The starting design was a nanobody of 120 residues, modelled against a TfoX N-terminal domain-containing protein from an unclassified member of Candidatus Gracilibacteria.

Target sequence: MKNQFPAFLEYFYYDILRDEARFSVKKLFGEWGIFENDKIFAICHDGEIFFRKNKFLDQSQENQFFYFGKGKKVFLPYFRVDEDIFEDFELLEKYISASVENKI

Starting nanobody: EVQLVESGGGLVQAGGSLRLSCAASGFTYRIFMMYWYRQAPGKEREWVAAISSGGRTEYADSVKGRFTISRDNSKNTVYLQMNSLKPEDTAVYYCNVLLDIDPGDFRMYWGQGTQVTVSS

This is the structural model for those sequences.
Amino acid sequence: MKNQFPAFLEYFYYDILRDEARFSVKKLFGEWGIFENDKIFAICHDGEIFFRKNKFLDQSQENQFFYFGKGKKVFLPYFRVDEDIFEDFELLEKYISASVENKI
Amino acid sequence: EVQLVESGGGLVQAGGSLRLSCAASGFTYRIFMMYWYRQAPGKEREWVAAISSGGRTEYADSVKGRFTISRDNSKNTVYLQMNSLKPEDTAVYYCNVLLDIDPGDFRMYWGQGTQVTVSS
Repeated sequence: MKNQFPAFLEYFYYDILRDEARFSVKKLFGEWGIFENDKIFAICHDGEIFFRKNKFLDQSQENQFFYFGKGKKVFLPYFRVDEDIFEDFELLEKYISASVENKI
Repeated sequence: EVQLVESGGGLVQAGGSLRLSCAASGFTYRIFMMYWYRQAPGKEREWVAAISSGGRTEYADSVKGRFTISRDNSKNTVYLQMNSLKPEDTAVYYCNVLLDIDPGDFRMYWGQGTQVTVSS
């Protein structure tokens, strides 16, 4: 039973990914982490999905995820992704694979 | 060679208390998040509690007010103090951690579980 999923995360996890044997979500402090098996590949924050750094992403700082740690911005290597990729399964798989690469 | 070892489970009467421990070893990475999950017979594993590296805690509604998660950073150990136990708390309790392998490269690891049985 899911607990207080943001609406956009619910859409992404259940309607786009649609594979609970392969994917999971965990509440991170203030955000949600999205995992393929035991490796994180994305963060959901305020209705936006940020993928872990890969060659397909716009890696400008304005697209980069951050949070406040002890009053300071802490940037993580996660970047906003356009929802357009969600409708193209082959492209989505390339993004996911690229984000989890180097963890196998 | 990351290892998570849960302990402290056992048989207890309803209304009693138990303290679970999870000792993490075999790595040099920072522990980003530590969680407790539980799985009752015939049911799916469910989240119970979480604690961040900075000490912020969250609890499932079913245990809020009765369970307390805490950590000892010097021992890489997380605890779950379980008070006012109910038969419904009977389950295998699992420790789960997120290690920060490289900034933002979080990997999750599971312990083998410890049985908690609450008799009426």

Every structure and binding outcome described here was computed, not measured. Residues are numbered sequentially along each chain, without an antibody numbering scheme.

CDR3 made most of the starting contacts, pairing its backbone with the target's Asp38 and Ile40 and forming a salt bridge to the target's Arg52. The binder's Tyr37 and Asn96 hydrogen-bonded to target Lys26, while CDR2 rested against target Phe29. Each round mutated the running best, initially this design.

## Round 1

Histidine went in place of CDR1's Tyr35, which lay against target Lys26 and hydrogen-bonded to the Lys27 backbone. Asparagine replaced CDR3's Asp105, the salt-bridge partner of target Arg52. With these mutations, the binder's predicted hold loosened.

His35 only grazed target Lys27, and both hydrogen bonds to Lys26 disappeared. Neutral Asn105 still touched target Arg52, but the salt bridge passed to the binder's Asp102. The lost hydrogen bonds may explain the decline.

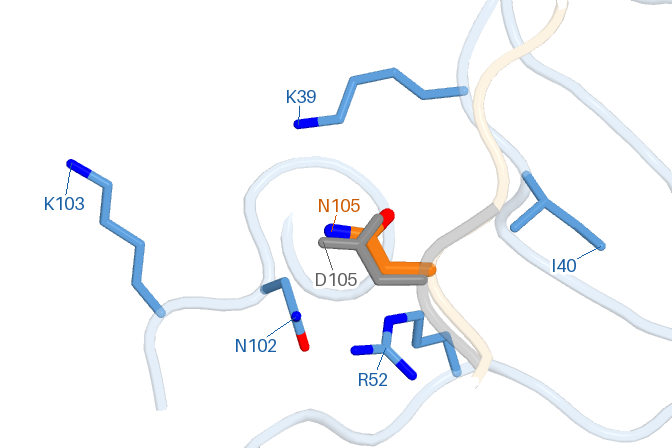
Asparagine in place of Asp105 near target Lys39, Ile40 and Arg52, with the old side chain gray, the new one orange and target residues blue. Dashes in these pictures mark polar contacts in a single prediction; the text follows the consensus of the predictions, so the two can differ.

## Round 2

CDR3 received glutamate in place of Asp105, which paired with target Arg52, and glycine in place of Phe106, which covered target Ile40. In silico, affinity declined relative to the running best.

The longer Glu105 paired with target Lys39 instead. Gly106 kept the backbone hydrogen bond to Ile40 but had no side chain to cover it, a plausible cost.

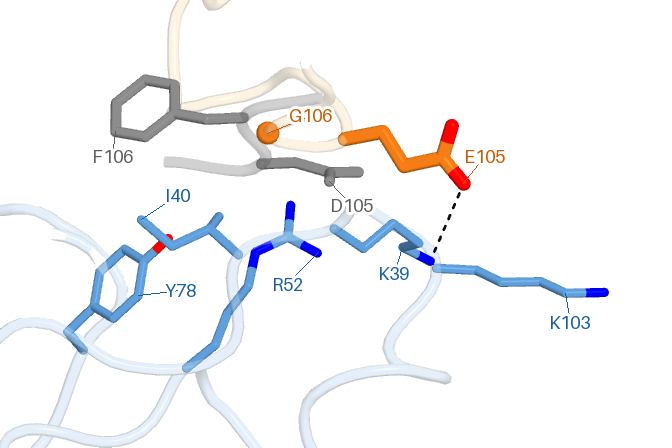
Glutamate at 105 and glycine at 106, with target Lys39, Ile40 and Arg52.

## Round 3

Arginine went in place of Tyr35, beside target Lys26 and Lys27; tryptophan in place of CDR2's Arg56, against target Phe29; and tyrosine in place of CDR3's Leu98, against target Lys26 and Phe35. In our computational screen, the trio was predicted to weaken binding greatly.

No reliable pose emerged. A positive charge near two lysines could be unfavorable, as could the added bulk, but there were no contacts to check.

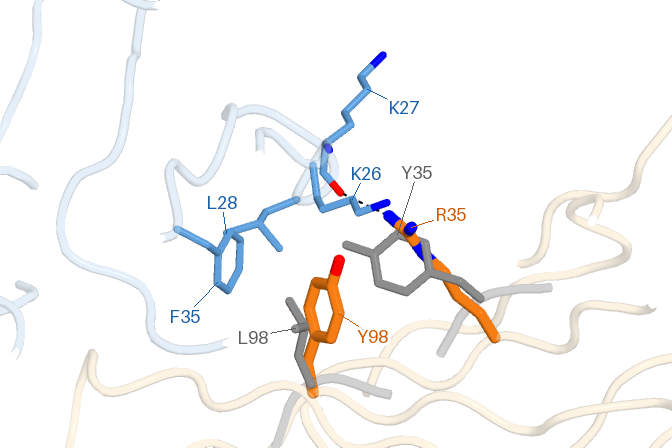
Arginine at 35 and tyrosine at 98, with target Lys26, Lys27 and Phe35.

## Round 4

Aspartate went in place of CDR2's Ser52, which brushed target Phe29, and phenylalanine in place of Asn96, which hydrogen-bonded to target Lys26. The variant's predicted affinity was lower than that of the running best.

Asp52 pressed against target Phe29, while Phe96 found no lasting partner. Trading away a hydrogen bond and setting a carboxylate against an aromatic ring could both have hurt.

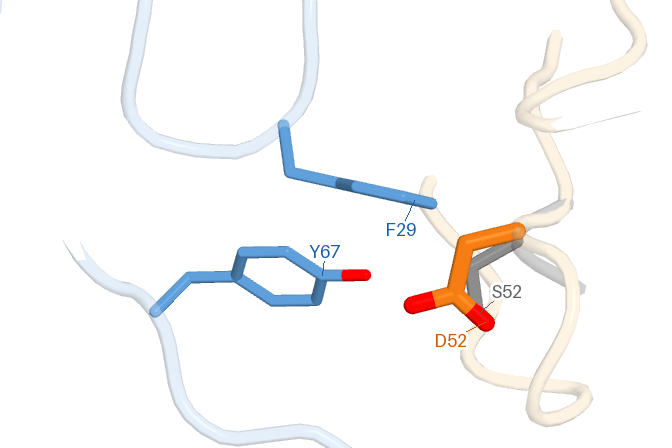
Aspartate in place of Ser52 near target Phe29 and Tyr67, with the old binder laid onto the new pose.

## Round 5

Phenylalanine went in place of Tyr35, removing the hydroxyl near the target's Lys27 backbone. In CDR3, glutamine replaced Gly104, whose backbone bonded to target Tyr78, and methionine replaced Phe106, on target Ile40. With these mutations, the modelled hold loosened sharply.

The complex could not be modelled with confidence, so the cause stayed unresolved.

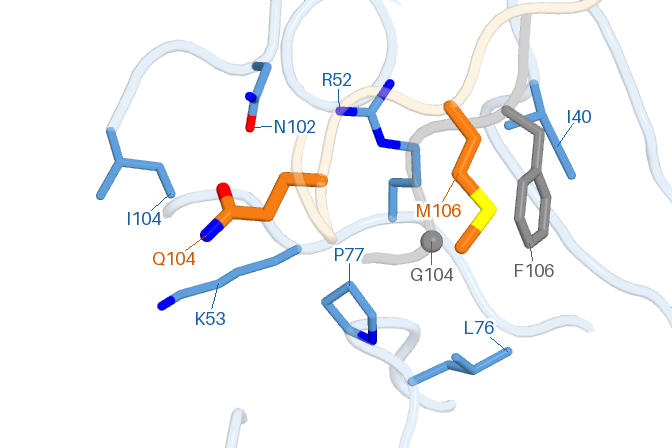
Glutamine at 104 and methionine at 106, with target Ile40, Arg52 and Pro77.

## Round 6

Alanine went in place of CDR1's Met33, which skimmed target Lys27, Leu28 and Phe29. Serine replaced CDR3's Met108, which lay against target Lys26, Phe35 and Asp38 and paired with the Asp38 backbone. In silico, affinity improved, and this variant became the running best.

Ser108 kept the backbone pairing and added a hydrogen bond to target Asp38, as did the binder's Trp110. Ala33 and Ala50 settled against target Phe29, and Phe106 reached target Leu28. Smaller side chains probably allowed a closer fit, though neither mutation was tested alone.

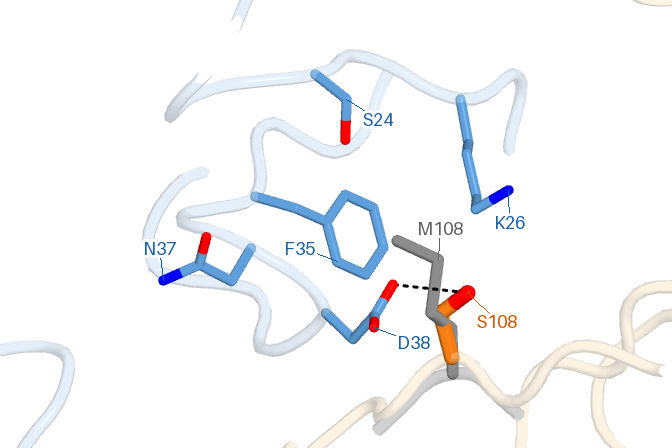
Serine in place of Met108, with target Lys26, Phe35 and Asp38.

## Round 7

Lysine went in place of CDR1's Arg30, which had no stable contact. In CDR3, glycine replaced Asp102, now salt-bridged to target Lys103, and leucine replaced Phe106, on target Leu28 and Ile40. Our computational screen predicted stronger binding, and all three mutations were carried forward.

Lys30 and Gly102 made no lasting contact, while Leu106 kept both hydrophobic partners and the backbone bond. Leucine may fit this patch better, or glycine may ease the loop's turn; the contacts alone did not explain the gain.

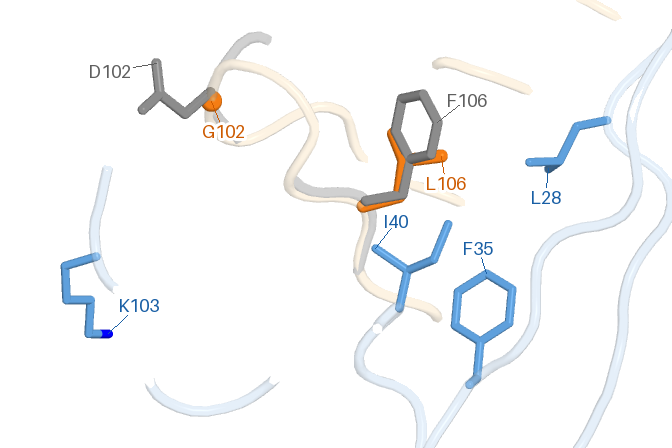
Glycine at 102 and leucine at 106, with target Leu28, Ile40 and Lys103.

## Round 8

Phenylalanine went in place of CDR1's Tyr29, which had no persistent contact, and lysine in place of Arg56, against target Phe29. Phenylalanine also returned in place of Leu106, on target Leu28 and Ile40. Predicted affinity was far lower than that of the running best.

No trustworthy pose was found. Phe106 had been compatible with earlier poses, so it seems unlikely to be the whole explanation.

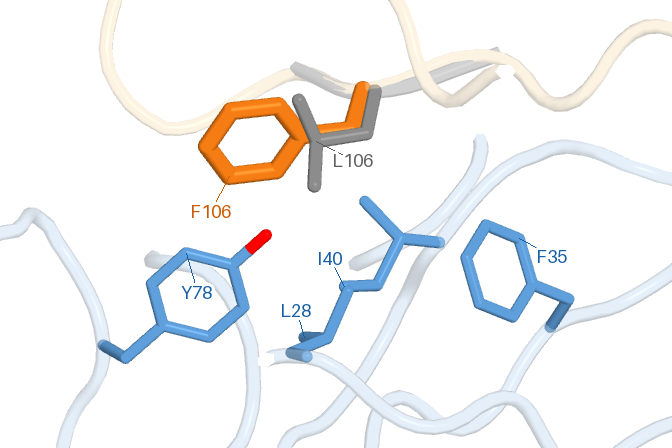
Phenylalanine in place of Leu106, with target Leu28, Phe35 and Ile40.

## Round 9

Glycine went in place of Asp105, the partner of target Arg52, and asparagine in place of Leu106, on target Leu28 and Ile40. With this pair, the predicted hold loosened greatly.

The binder's placement became uncertain. Removing a charge pair while putting a polar amide on a hydrophobic patch probably undermined CDR3's grip.

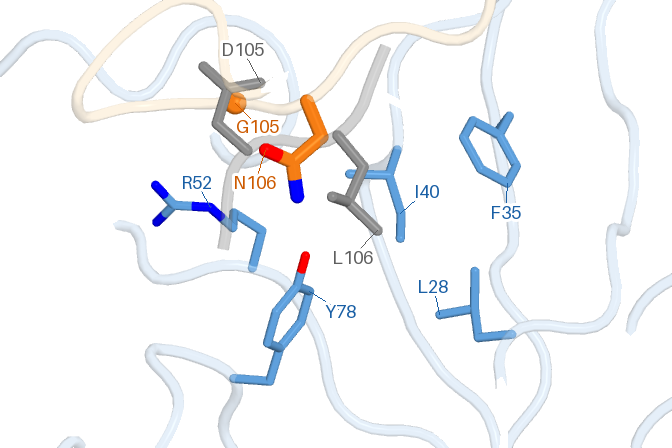
Glycine at 105 and asparagine at 106, with target Leu28, Ile40 and Arg52.

## Round 10

Glycine went in place of Ser52, by now resting on target Phe29. Glutamine replaced CDR3's Arg107, which lay against the like-charged target Lys39. In silico, affinity was about on par with the running best, which was retained.

Gln107 kept the contact without the repulsion, but Gly52 only brushed target Phe29, and the binder's Asp105 lost its salt bridge. Gains and losses may have cancelled.

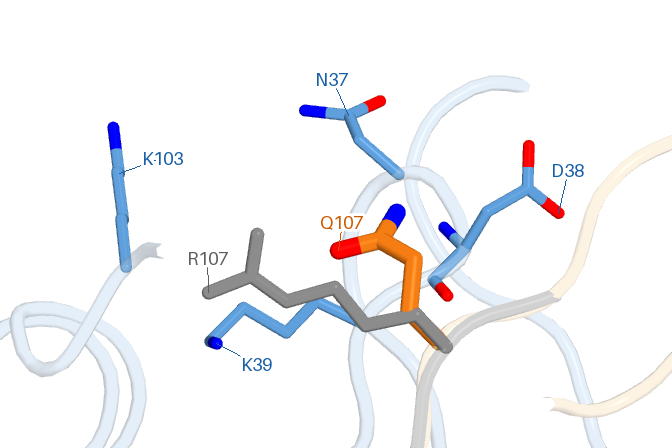
Glutamine in place of Arg107, with target Asp38 and Lys39.

## Round 11

Asparagine went in place of both Tyr35, bonded to the target's Lys27 backbone, and Arg107, against target Lys39. Threonine replaced Gly104, whose backbone now bonded to target Arg52 and Tyr78. In our computational screen, these mutations were predicted to weaken binding substantially.

Thr104 touched target Leu76 and Pro77 and kept only the Tyr78 bond. Both asparagines made faint contact. The binder's Tyr37 switched to the target's Lys27 backbone, and both hydrogen bonds to Lys26 vanished, suggesting an unfavorable shift of the interface.

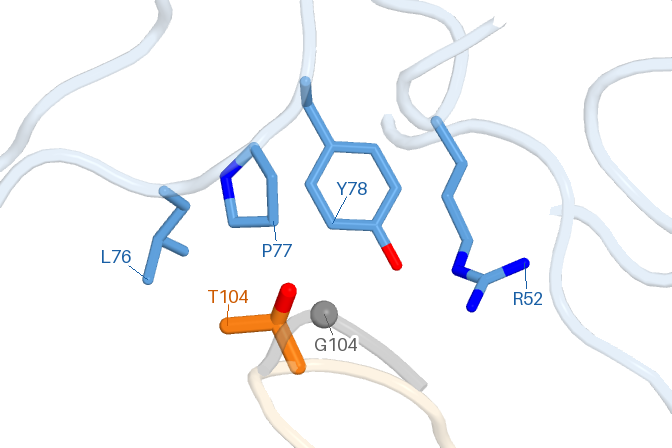
Threonine in place of Gly104, with target Arg52, Leu76, Pro77 and Tyr78.

## Round 12

Isoleucine went in place of Ala33, against target Phe29; valine in place of Tyr35, bonded to target Lys27; and arginine in place of Ser108, bonded to target Asp38. Computed affinity was much lower than that of the running best.

There was no dependable pose. Renewed bulk at 33 and 108 may have undone the close fit, though losing Tyr35 could matter as much.

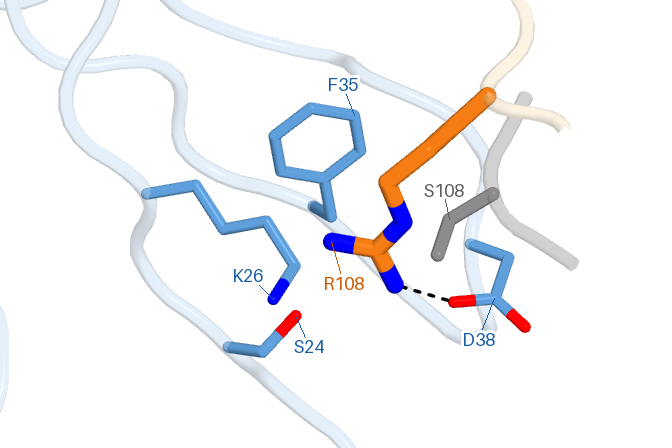
Arginine in place of Ser108, with target Lys26, Phe35 and Asp38.

## Round 13

Lysine in place of Arg56, against target Phe29, and phenylalanine in place of Leu106, on target Leu28 and Ile40, were tried again. This time they came with glutamate in place of CDR3's Asp100, which had no stable contact. The binder's modelled hold loosened.

Lys56 still touched target Phe29, and Glu100 found no partner. Phe106 kept target Ile40 but missed Leu28, and the binder's Gly104 lost its bond to target Arg52. This hints that leucine suits position 106 better, without isolating it.

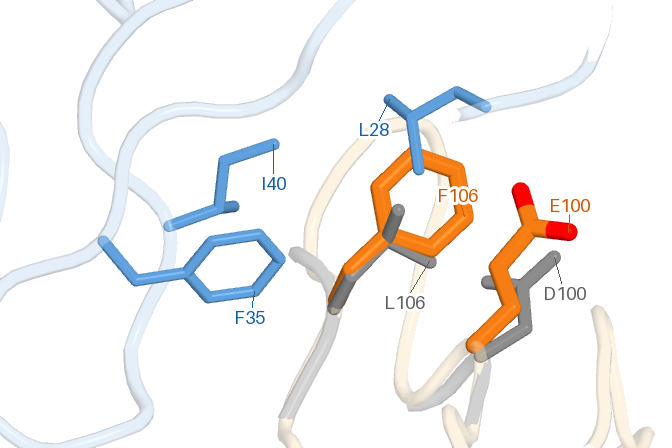
Glutamate at 100 and phenylalanine at 106, with target Leu28, Phe35 and Ile40.

## Round 14

Isoleucine went in place of Tyr35, bonded to the target's Lys27 backbone, and glycine in place of Arg107, against target Lys39. In silico, affinity declined steeply relative to the running best.

Ile35 only skimmed target Lys27 and Leu28, and Gly107 lost contact. The hydrogen bonds to target Lys26 disappeared, while framework Trp47 met target Gln4 and Trp32. The binder appeared to have shifted without recovering what it lost.

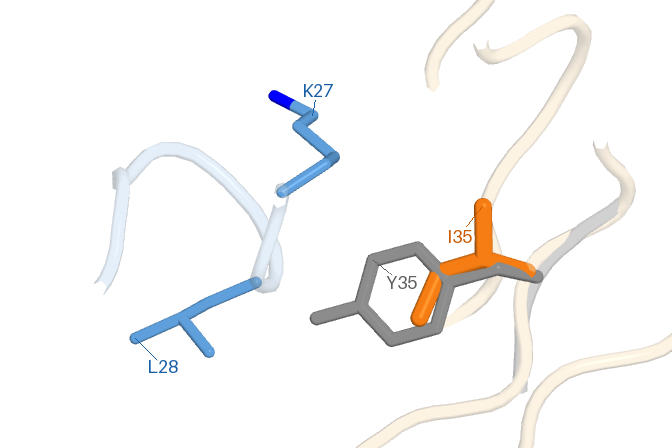
Isoleucine in place of Tyr35 near target Lys27 and Leu28, with the old binder laid onto the new pose.

## Round 15

CDR1 received methionine in place of Phe32, which rested on target Leu28, and tryptophan in place of Tyr35, bonded to target Lys27. Our computational screen predicted much weaker binding.

No convincing pose resulted. Tryptophan is aromatic but bulkier and lacks tyrosine's hydroxyl, so it may not reproduce the backbone bond; Met32's share was unknown.

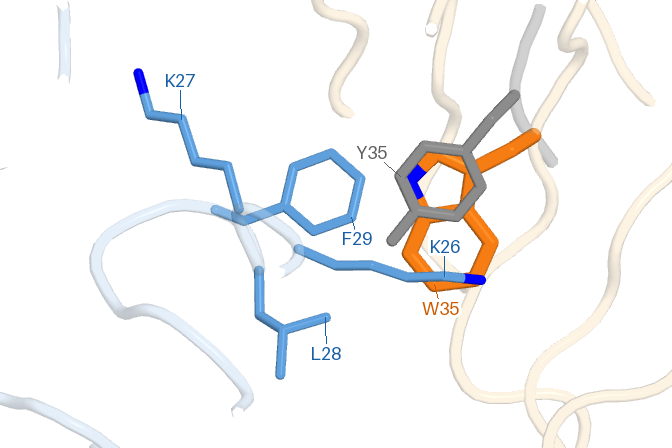
Tryptophan in place of Tyr35, with target Lys26, Lys27, Leu28 and Phe29.

## Round 16

Isoleucine again went in place of Tyr35, bonded to target Lys27. In CDR2, valine replaced Ile51, which grazed target Phe29, and histidine replaced Arg56, which lay against it. Predicted affinity was far lower than that of the running best.

Val51 and His56 preserved those contacts, but Ile35 made only slight contact with target Lys27. The hydrogen bonds to target Lys26 were lost again, as was Ser108's extra bond to target Asp38. The recurring pattern suggests that Tyr35 helps position its neighbors.

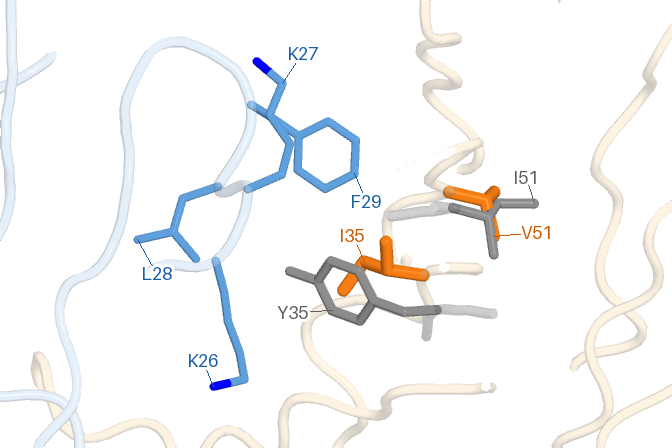
Isoleucine at 35 and valine at 51, with target Lys26, Lys27 and Phe29.

## The final design

The best design overall came from round 7 and carried Lys30, Ala33, Gly102, Leu106 and Ser108. It was predicted to bind far better than the start, with moderate confidence in the modelled interface.

Final nanobody: EVQLVESGGGLVQAGGSLRLSCAASGFTYKIFAMYWYRQAPGKEREWVAAISSGGRTEYADSVKGRFTISRDNSKNTVYLQMNSLKPEDTAVYYCNVLLDIGPGDLRSYWGQGTQVTVSS

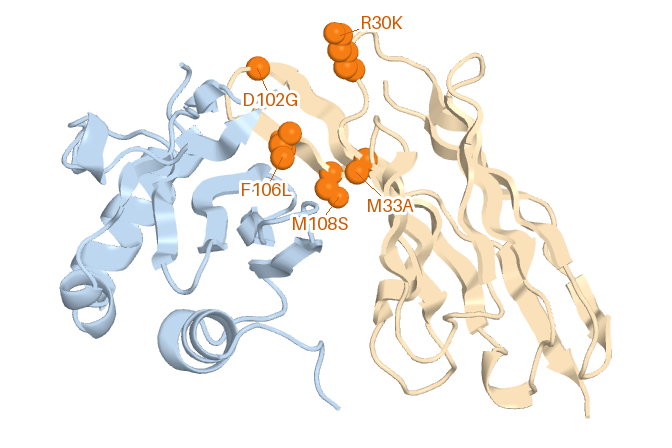
The final complex, with the target pale blue, the binder pale orange and side chains that differ from the start as orange spheres.

The predictions favor a binder that hydrogen-bonds to the target's strand at Lys26 and Lys27, using Tyr35, Tyr37 and Asn96. Every variant lacking Tyr35 fared worse, whether its replacement was aromatic, aliphatic, polar or charged, although each also carried other mutations.

Along CDR3, they favor backbone pairing with target Asp38 and Ile40, Gly104 beside target Tyr78, and Asp105 opposite target Arg52. Position 106 appears to need a hydrophobic side chain, preferably leucine, spanning target Leu28 and Ile40. Small residues were favored together at 33 and 108: alanine against target Phe29, and serine bonding to target Asp38.

The changes to avoid, by these predictions, are replacing Tyr35, making 106 tiny or polar, restoring bulk at 33 and 108, and giving up the hydrogen bonds to the target's Lys26.